A binder for the SEC7 domain of sec71, an ADP-ribosylation factor guanine nucleotide-exchange factor from Schizosaccharomyces pombe, faces a chemically mixed surface. Its helices and loops display oily side chains beside charges and backbone polar groups. Covering the oily parts is favorable, but each polar group stripped of water needs a new partner.

The target sequence is: QFENLKHRKKQLQEAIQKFNYKPKEGIKILLSSHFIASKTPTDIAKFLISTEGLDKAVLGEYLGEGNDENIAIMHSFVDHMSFNDIPFVNALRSFLQKFRLPGEAQKIDRFMLKFAEKYIDDNLGVFKNADTAYILAYSIIMLNTDLHSPQVKNRMTCQDFIKNNRGVDDGANLSDSFLTEVYEEIQKN

The starting binder is a 115-residue nanobody (VHH): QLQLVESGGGLVQAGGSMRLSCAASRNSDFLYMGWHRQAPGKQRELVAKIIRRFSSYADSVKGRFTISRDNTKNTVYLQMNSLKVEDTAVYYCAALEDINGDLYWGQGTQVTVSS

Structure prediction before any mutation:
């Protein structure tokens, strides 16, 4: 019984290493070894969100693929997160800590749309609609790059950030105090 | 690698119109495209930006300037109407291809508005 548990742990670690190298092959092994209960997007997503040792860049590329199966897996992955009563910046950070965001715009767009929809579903009435959350997520990511890139000489000020986000809430302005809080949170981290 | 080239600047009378163009050296699905300007003795400021499908503008140009993208020509435009002397500046195009990369900048084009 201890030897079976030991063998099972080694099987899992080897399958995780295969996922980190070739994720489609890793998924096949995880299915055939019954670490993933079924090939449904839900069961695959449950494994991916709960498992330590997955390479975050590989996971991000896998979840970001544009075919219907991978999109369904990514949607279920995000649906297993909870953003209820979590400030927007903290929710976005929590989301982006699970994987490394791919660099390609189409993949980022899929992630940001799903994150925005999930955040609004979990926090009704915070913004006028999911488009607001989607645009603000992009603005925060770009602010983070501007404030923390070693190559930037003239960094965006808080007043610049507020001005850059005029009209973002379906034509209305988010409050200056809210945007100031966002800026200060990104600046300190 | 990626190169941005602005064009369309020059001298124009106050109340007039001008269209700036920024051509990219390759067709890319940019995350961000924007126009910035720098007047003599001032810091560079954002004028207009496109983040995916959403455009926004500095308060000083809202209603007068329009940013747009031609998906077929790798080009972003700034249509400037009802120009004022205070719009005089060097106008720079900026673009971001990859969220983990740096902004690319053009060399700028001079716009001079005479009274």
């Amino acid at each position: 019984q201890f030897e079976n548990l030991k063998h099972r742990k080694k099987q899992l670690q080897e399958a995780i290493q295969k996922f980190n190298y070739k994720p489609k092959e890793g998924i096949k092994i995880l299915l055939s070894s019954h670490f993933i209960a079924s090939k449904t997007p839900t069961d695959i997503a449950k494994f991916l969100i709960s498992t330590e040792g997955l390479d975050k860049a590989v996971l991000g590329e896998y979840l970001g693929e544009g075919n219907d199966e991978n999109i369904a897996i990514m949607h279920s992955f995000v649906d297993h997160m909870s953003f209820n009563d979590i400030p927007f910046v903290n929710a976005l950070r929590s989301f982006l800590q699970k994987f490394r965001l791919p660099g390609e715009a189409q993949k980022i767009d899929r992630f940001m749309l799903k994150f925005a929809e999930k955040y609004i579903d979990d926090n009704l009435g915070v913004f006028k609609n999911a488009d607001t959350a989607y645009i603000l997520a992009y603005s925060i990511i770009m602010l983070n790059t501007d404030l923390h890139s070693p190559q930037v000489k003239n960094r965006m000020t808080c007043q610049d950030f507020i001005k850059n986000n005029r009209g973002v809430d379906d034509g209305a302005n988010l409050s200056d105090s809210f945007l100031t809080e966002v800026y200060e949170e990104i600046q300190k981290n | 690698q990626l190169q941005l080239v602005e064009s369309g600047g020059g001298l124009v009378q106050a109340g007039g119109s001008m269209r700036l163009s920024c051509a990219a050296s390759r067709n890319s699905d940019f995350l961000y495209m924007g126009w910035h300007r720098q007047a003599p003795g001032k810091q560079r400021e954002l004028v207009a930006k496109i983040i995916r499908r959403f455009s926004s503008y500095a308060d000083s140009v809202k209603g007068r300037f329009t940013i747009s993208r031609d998906n077929t020509k790798n080009t972003v435009y700034l249509q400037m109407n009802s120009l004022k002397v205070e719009d005089t500046a060097v106008y720079y195009c900026a673009a971001l291809e990859d969220i983990n990369g740096d902004l690319y900048w053009g060399q700028g084009t001079q716009v001079t508005v005479s009274s």

All structures here are computed, and so are the effects on binding, none of which has been tested by experiment. Residues are numbered sequentially along each chain, not by an antibody scheme, and belong to the nanobody unless assigned to the target. Each round mutates the parent, the best design so far.

Round 1 makes S56→H + N100→Y, in CDR2 and CDR3. The starting nanobody cannot be placed reliably on the target, so the old residues have no assignable contacts. The predicted effect is positive, and this design becomes the parent. H56 hydrogen-bonds to the backbone of target R166, while Y100 lies against target R100 and L101 and hydrogen-bonds to the latter's backbone. Gripping two separate target loops plausibly helps fix the orientation.

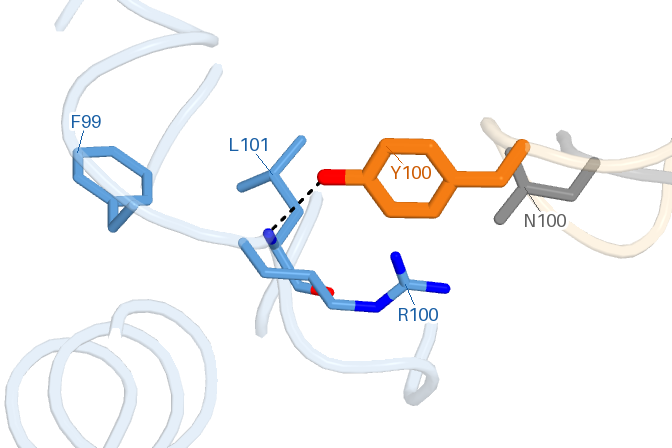
N100→Y beside target F99, R100 and L101, with the old side chain gray, the new one orange and target residues blue. Here and below, any dashes link polar atoms that lie close in one sampled model; the text goes by what most predictions agree on, which may be fewer bonds.

Round 2 introduces M33→V + F54→Y. M33 has no lasting partner, and F54 rests on target D131, Y134 and I135. Predicted binding is stronger, so both mutations are kept. Y54 retains those neighbors and adds a hydrogen bond to target D131, as a hydroxyl beside a carboxylate can. V33 has no lasting partner either, but it may contribute indirectly.

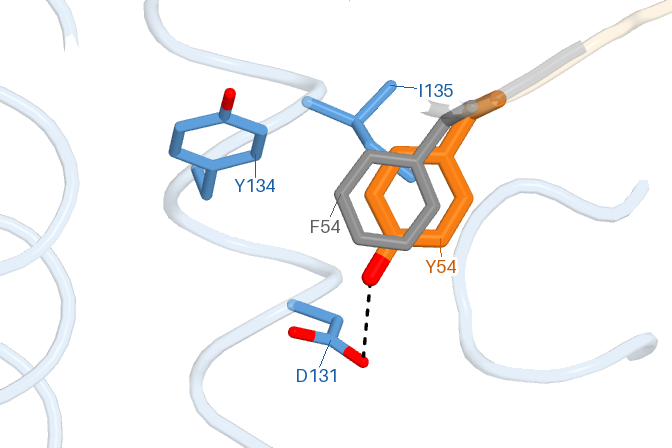
F54→Y with target D131, Y134 and I135.

In round 3, Y54→S + Y100→V replaces the tyrosines that pack and hydrogen-bond around target D131 and L101. The variant is expected to be a much weaker binder and is dropped. It has no dependable binding mode, probably because two small side chains cannot cover the surfaces or reach the partners that the rings did.

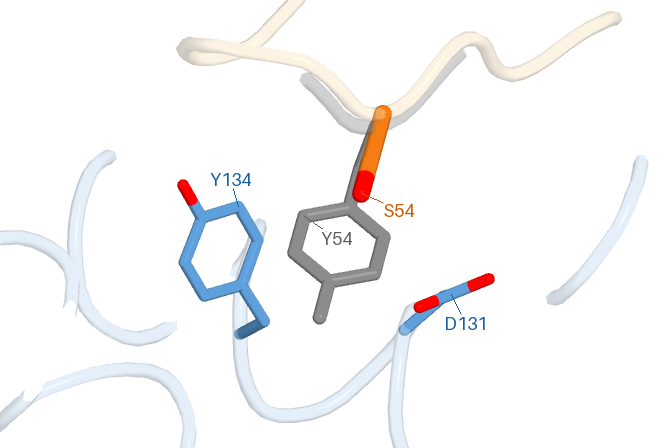
Y54→S near target D131 and Y134, with the parent superimposed on the variant.

Round 4 tests S55→T + G101→V. S55 makes no consistent contact, and G101 only grazes target T145. The result is superior by the score and becomes the parent, now carrying six mutations. The new residues touch no more than the old ones, but neighboring D102 now sits against target T145. Both replacements are β-branched and restrict backbone motion, so they may help by shaping their loops.

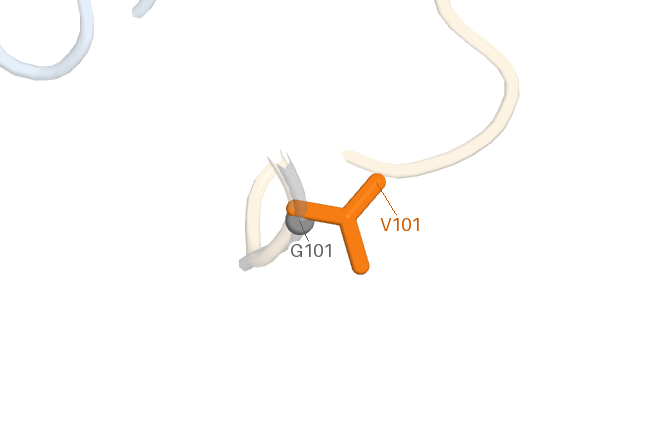
A close view of G101→V.

Round 5 brings I51→Y + I99→W. I51 leans on target Y138, and I99 on target L101 and I141. The predicted effect is strongly negative, and the parent stays. The variant cannot be positioned with confidence, which suggests that at least one of these sites has room for an isoleucine but not for a large ring.

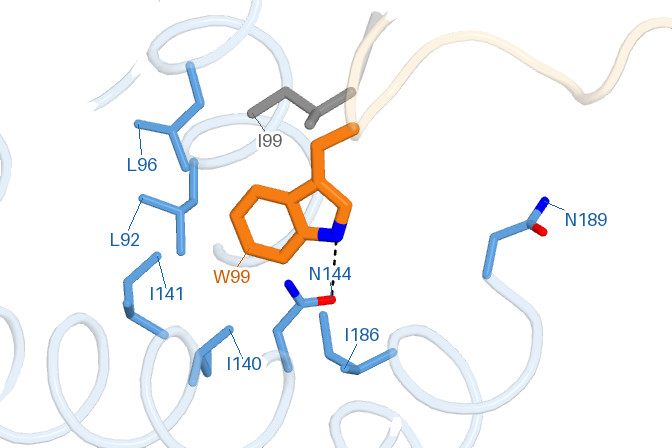
I99→W, with the parent overlaid on the variant, among target residues including L96, I140, I141 and N144.

Round 6 makes Y32→E + Y100→E, at tyrosines that cover target M142 and the target's R100–L101 segment, respectively. Predicted binding is far weaker, and neither mutation is kept. The nanobody shifts: E32 has no stable contact, E100 merely brushes target Q151, and L46 and K49 let go of target N164. A few contacts form elsewhere, but charged glutamates are probably poor substitutes for rings lying on methionine and leucine.

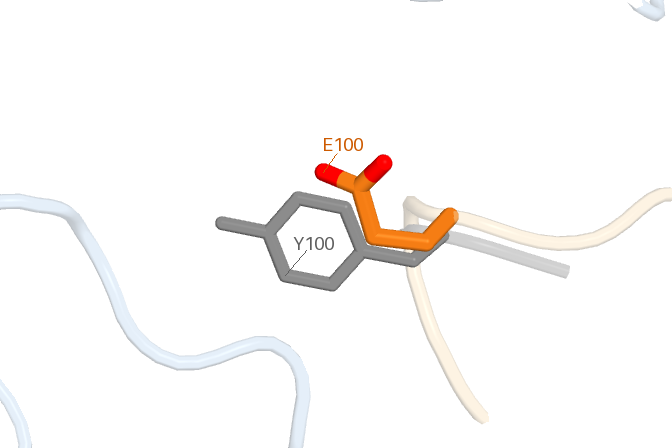
Y100→E, with the parent superimposed on the variant.

For round 7 the mutations are K49→L + L96→F. K49 hydrogen-bonds to the backbone of target N164, and the nanobody's L96 touches target M142. This design is markedly inferior by the score and is set aside. F96 still meets the methionine, but L49 has no side-chain donor for the hydrogen bond, and R52 loses its salt bridge to target D109. These losses may outweigh new links such as a salt bridge from E45 to target K163.

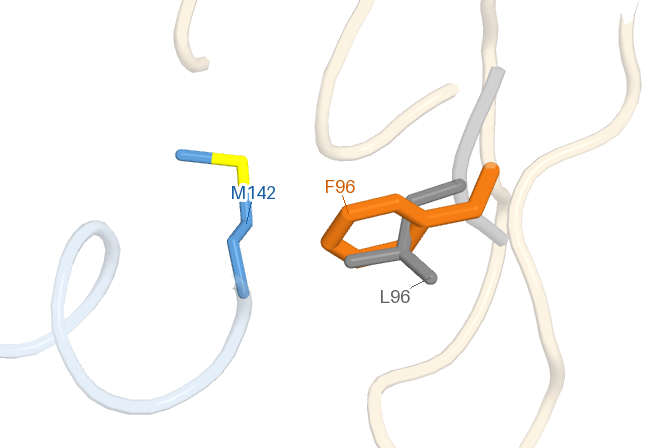
The nanobody's L96→F next to target M142.

Round 8 applies H56→S + Y100→N, restoring two starting residues. In the current parent H56 rests against target N164, and Y100 holds target R100 and L101. The reversion is expected to be a far weaker binder, so the parent stands. S56 has no regular partner, while N100 hydrogen-bonds to the backbone of target L101 without the ring's packing. That bond apparently cannot make up for the surface lost at the two positions.

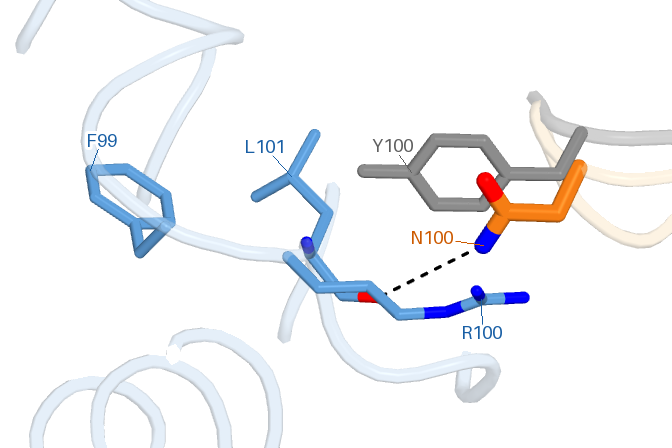
Y100→N with target F99, R100 and L101.

Round 9 tries L31→W + D102→L. L31 nestles among target A105, I108 and Y138; D102 contacts target T145 and hydrogen-bonds to target S149. The predicted effect is sharply negative, and the pair is discarded. No reliable complex emerges. Tryptophan may overfill the leucine's niche, and a leucine side chain at 102 cannot accept a hydrogen bond, so either could be responsible.

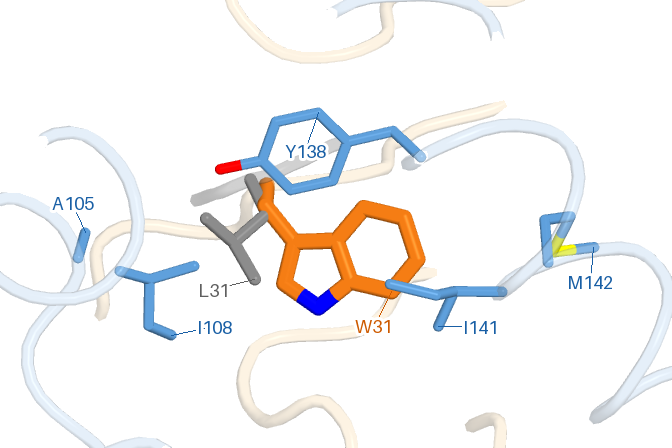
L31→W among target A105, I108, Y138, I141 and M142.

In round 10, S28→V + Y32→F alters a serine with no persistent contact and the tyrosine on target M142. Predicted binding is much weaker, leaving the parent in place. V28 still lacks a partner and F32 still covers the methionine, so the local contacts do not explain the result. Farther away, L31 loses target Y138 and R52 loses target D109 and Y134, perhaps because CDR1 settles differently.

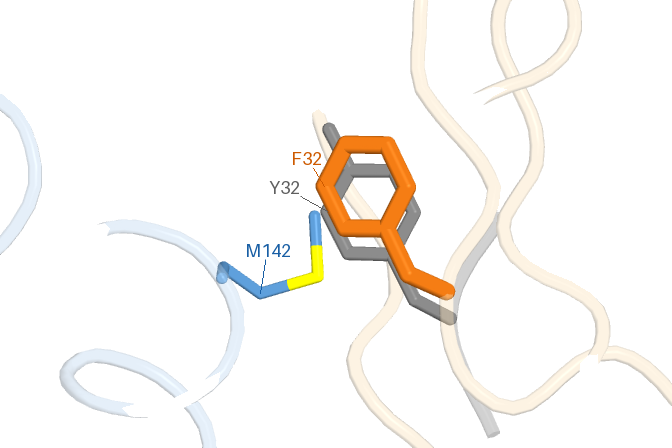
Y32→F beside target M142.

Round 11 combines V33→M + Y54→H. V33 does not engage the target, and in this parent Y54 has only target I135 as a steady neighbor. The variant is far inferior by the score and is not retained. H54 touches target D131, Y134 and I135, and M33 makes no lasting contact, but L96 comes away from target M142. One possibility is that the longer side chain at 33 disturbs the nanobody's own loop packing.

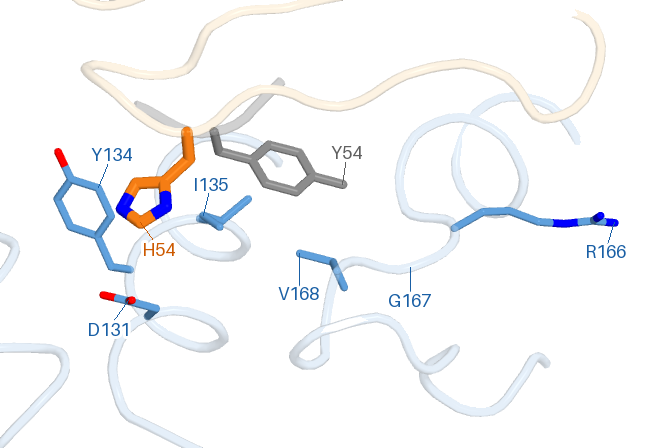
Y54→H with target D131, Y134, I135 and the R166–V168 loop.

Round 12 pairs Y32→F + Y54→H, changing the rings on target M142 and I135. Predicted binding is essentially unchanged, and the parent is retained. F32 stays on the methionine, while H54 touches target D131 and I135 and hydrogen-bonds to the aspartate. Since these mutations are tolerated together, suspicion for rounds 10 and 11 falls on S28→V and V33→M, although effects need not be additive.

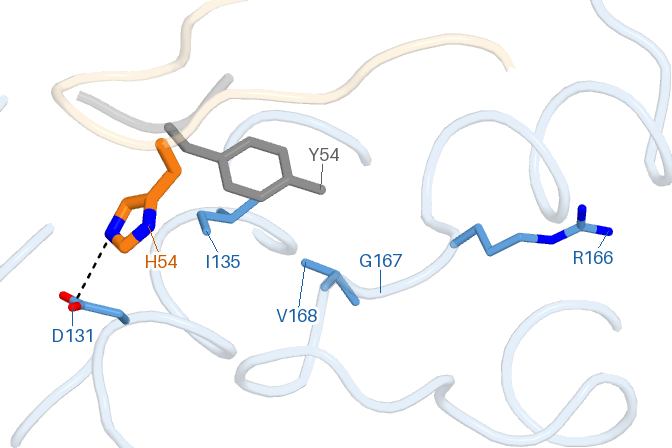
Y54→H near target D131, I135 and R166–V168.

Round 13 makes R53→D + V101→T. R53 forms a salt bridge with target D131, and V101 lightly touches target T145. The predicted effect is negative, and the parent continues. D53 has no stable partner, T101 keeps the light touch, and R52 gains a hydrogen bond to target Y134. The likeliest cost is the charge reversal, which removes an attraction and puts one carboxylate near another.

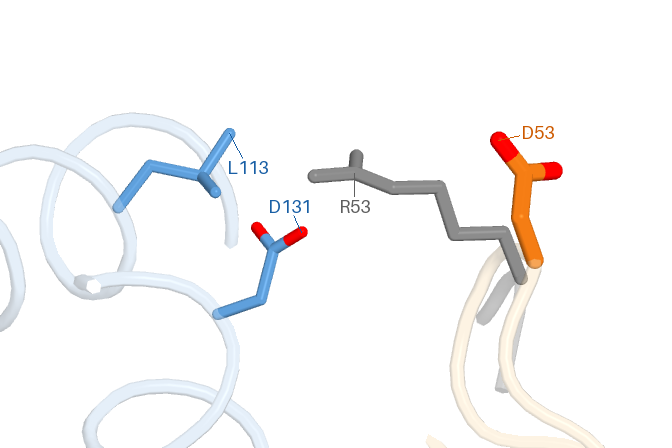
R53→D with target L113 and D131.

In round 14, Y54→F + Y100→F removes the hydroxyls from the tyrosines on target I135 and on target R100 and L101. This is expected to be a much weaker binder and goes no further. Both rings still pack, but F100 lacks the hydrogen bond to the backbone of target L101. R53 also takes over from R52 in pairing with target D109. The hydroxyl at 100 probably matters, though the change at 54 may share the cost.

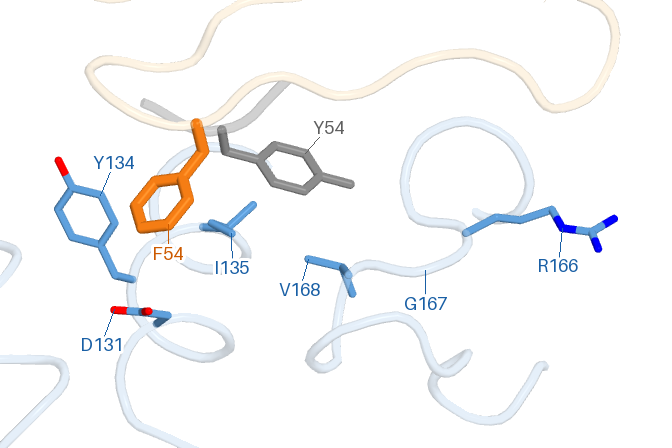
Y54→F beside target D131, Y134, I135 and R166–V168.

Round 15 tests V33→M + E97→D, at two positions without steady target contacts. Predicted binding is far weaker, so the parent remains. Neither new residue engages the target, yet the nanobody moves: L96 leaves target M142, and I99 leaves target L101 and I141. Both returns to M33 have now coincided with losing the L96 contact, hinting that V33 supports CDR3. The shorter acid at 97 could contribute too.

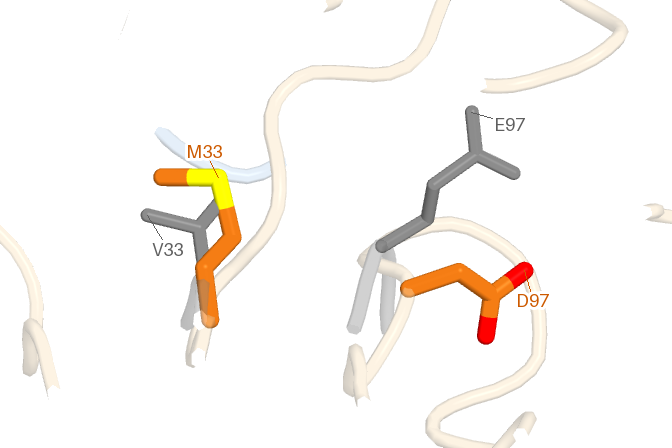
A close view of V33→M and E97→D.

Round 16 introduces Y32→L + Y100→M, where the parent's rings meet target M142 and target R100 and L101. By the score the variant is greatly inferior, and it is dropped. L32 still reaches the methionine, but M100 finds no lasting hold. K49 trades target N164 for target S139, and R52 loses its salt bridge. Hydrophobicity alone seems insufficient at 100, where methionine offers neither a flat face nor a hydroxyl.

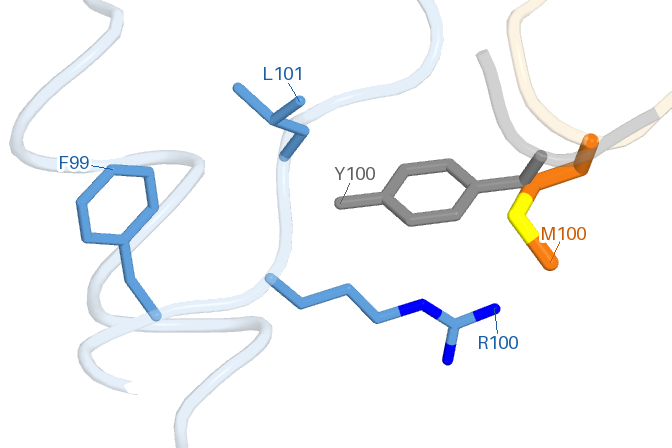
Y100→M with target F99, R100 and L101.

Round 17 changes adjacent residues, V101→H + D102→T. V101 skims target T145, while D102 packs against it and hydrogen-bonds to target S149. The predicted effect is strongly negative, and the parent is kept. H101 still skims that threonine, and T102 makes only glancing contacts with target T145, S149, Q151 and V152. Y100 no longer packs against target L101, nor L96 against target M142, so the disturbance appears to spread along CDR3.

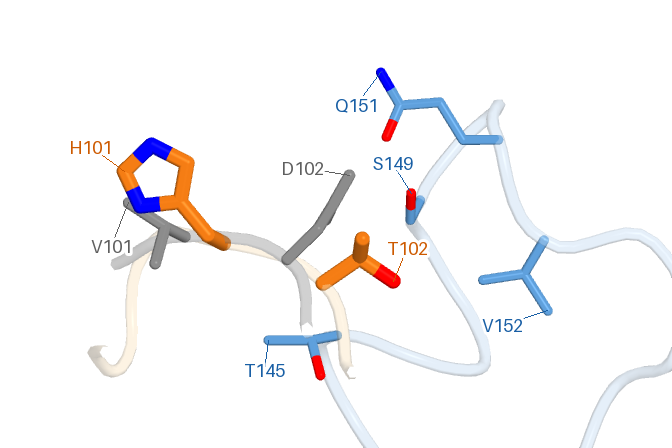
V101→H and D102→T near target T145, S149, Q151 and V152.

Round 18 makes L31→I + Y100→D. L31 sits among target A105, I108 and Y138, and Y100 lies along target R100 and L101. Predicted binding is much weaker, and the variant is set aside. Its placement on the target is uncertain. Losing the tyrosine could suffice, given earlier rounds, so this says little about whether isoleucine fits at 31.

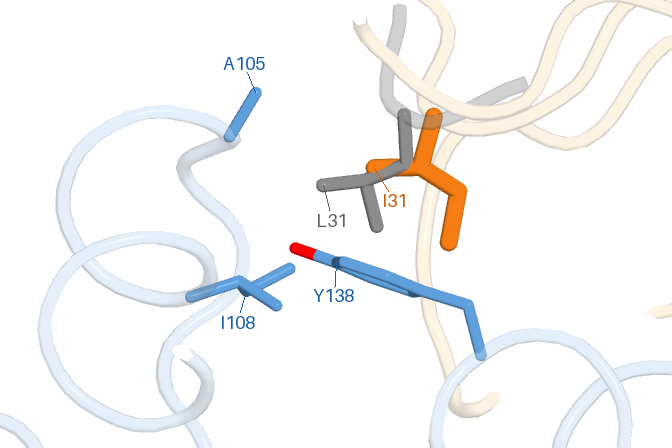
L31→I with target A105, I108 and Y138.

Round 19 tries D29→V + L31→W in CDR1. Both old residues touch target A105, and L31 also reaches target I108 and Y138. The design is expected to be a far weaker binder and is not adopted. As in round 9, a variant with W31 has no trustworthy docked arrangement. That fits crowding at this site, although the tryptophan is never tested alone.

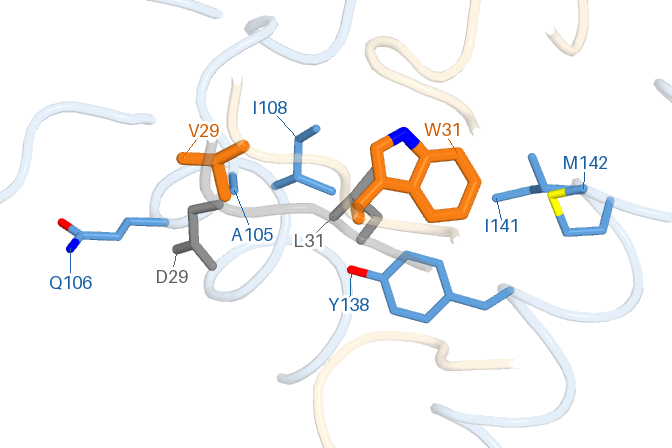
D29→V and L31→W among target residues including A105, Q106, I108 and Y138.

The best design overall is the parent from round 4, with M33→V + F54→Y + S55→T + S56→H + N100→Y + G101→V. Its predicted binding is far stronger than that of the starting nanobody, and its interface is modeled with confidence.

Its sequence is: QLQLVESGGGLVQAGGSMRLSCAASRNSDFLYVGWHRQAPGKQRELVAKIIRRYTHYADSVKGRFTISRDNTKNTVYLQMNSLKVEDTAVYYCAALEDIYVDLYWGQGTQVTVSS

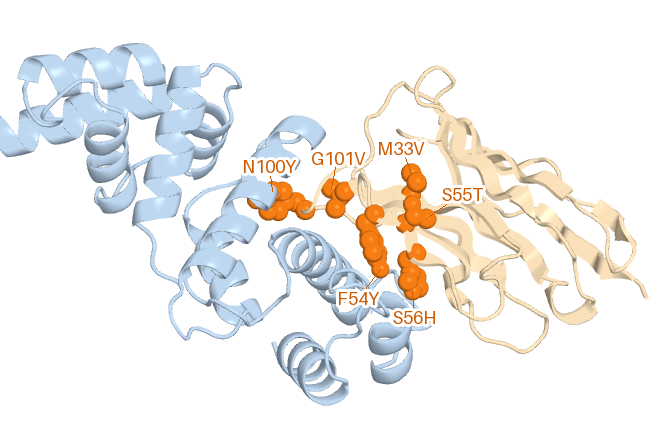
The whole final complex, with the target pale blue, the nanobody pale orange and the side chains that differ from the start as orange spheres.

The predictions favor a binder that covers the target's helices with moderately sized hydrophobic side chains: L31 at target A105, I108 and Y138, I51 at target Y138, and I99 at target L101 and I141. Y32, L96 and L103 surround target M142, and Y54 covers target I135. Phenylalanine at 32 and histidine at 54 are tolerated together. At 100 the preference is for tyrosine, the only residue tried that both packs against the target's R100–L101 loop and hydrogen-bonds to its backbone.

Around this core, the favored design matches polar groups. R52 and R53 pair with target D109 and D131, and framework D59 with target R166. K49 hydrogen-bonds to the backbone of target N164, where H56 and L46 also rest, and D102 hydrogen-bonds to target S149. Behind the contacts, it keeps β-branched residues at 33, 55 and 101.

Because every mutation comes with a partner, these individual preferences are inferences. With that caution, the predictions argue against large rings at 31, 51 and 99, replacing Y100, an acid at 53, and giving up the polar side chains at 49 and 102. They also discourage treating 28, 33 and 97 as free to vary merely because they make no steady contact with the target.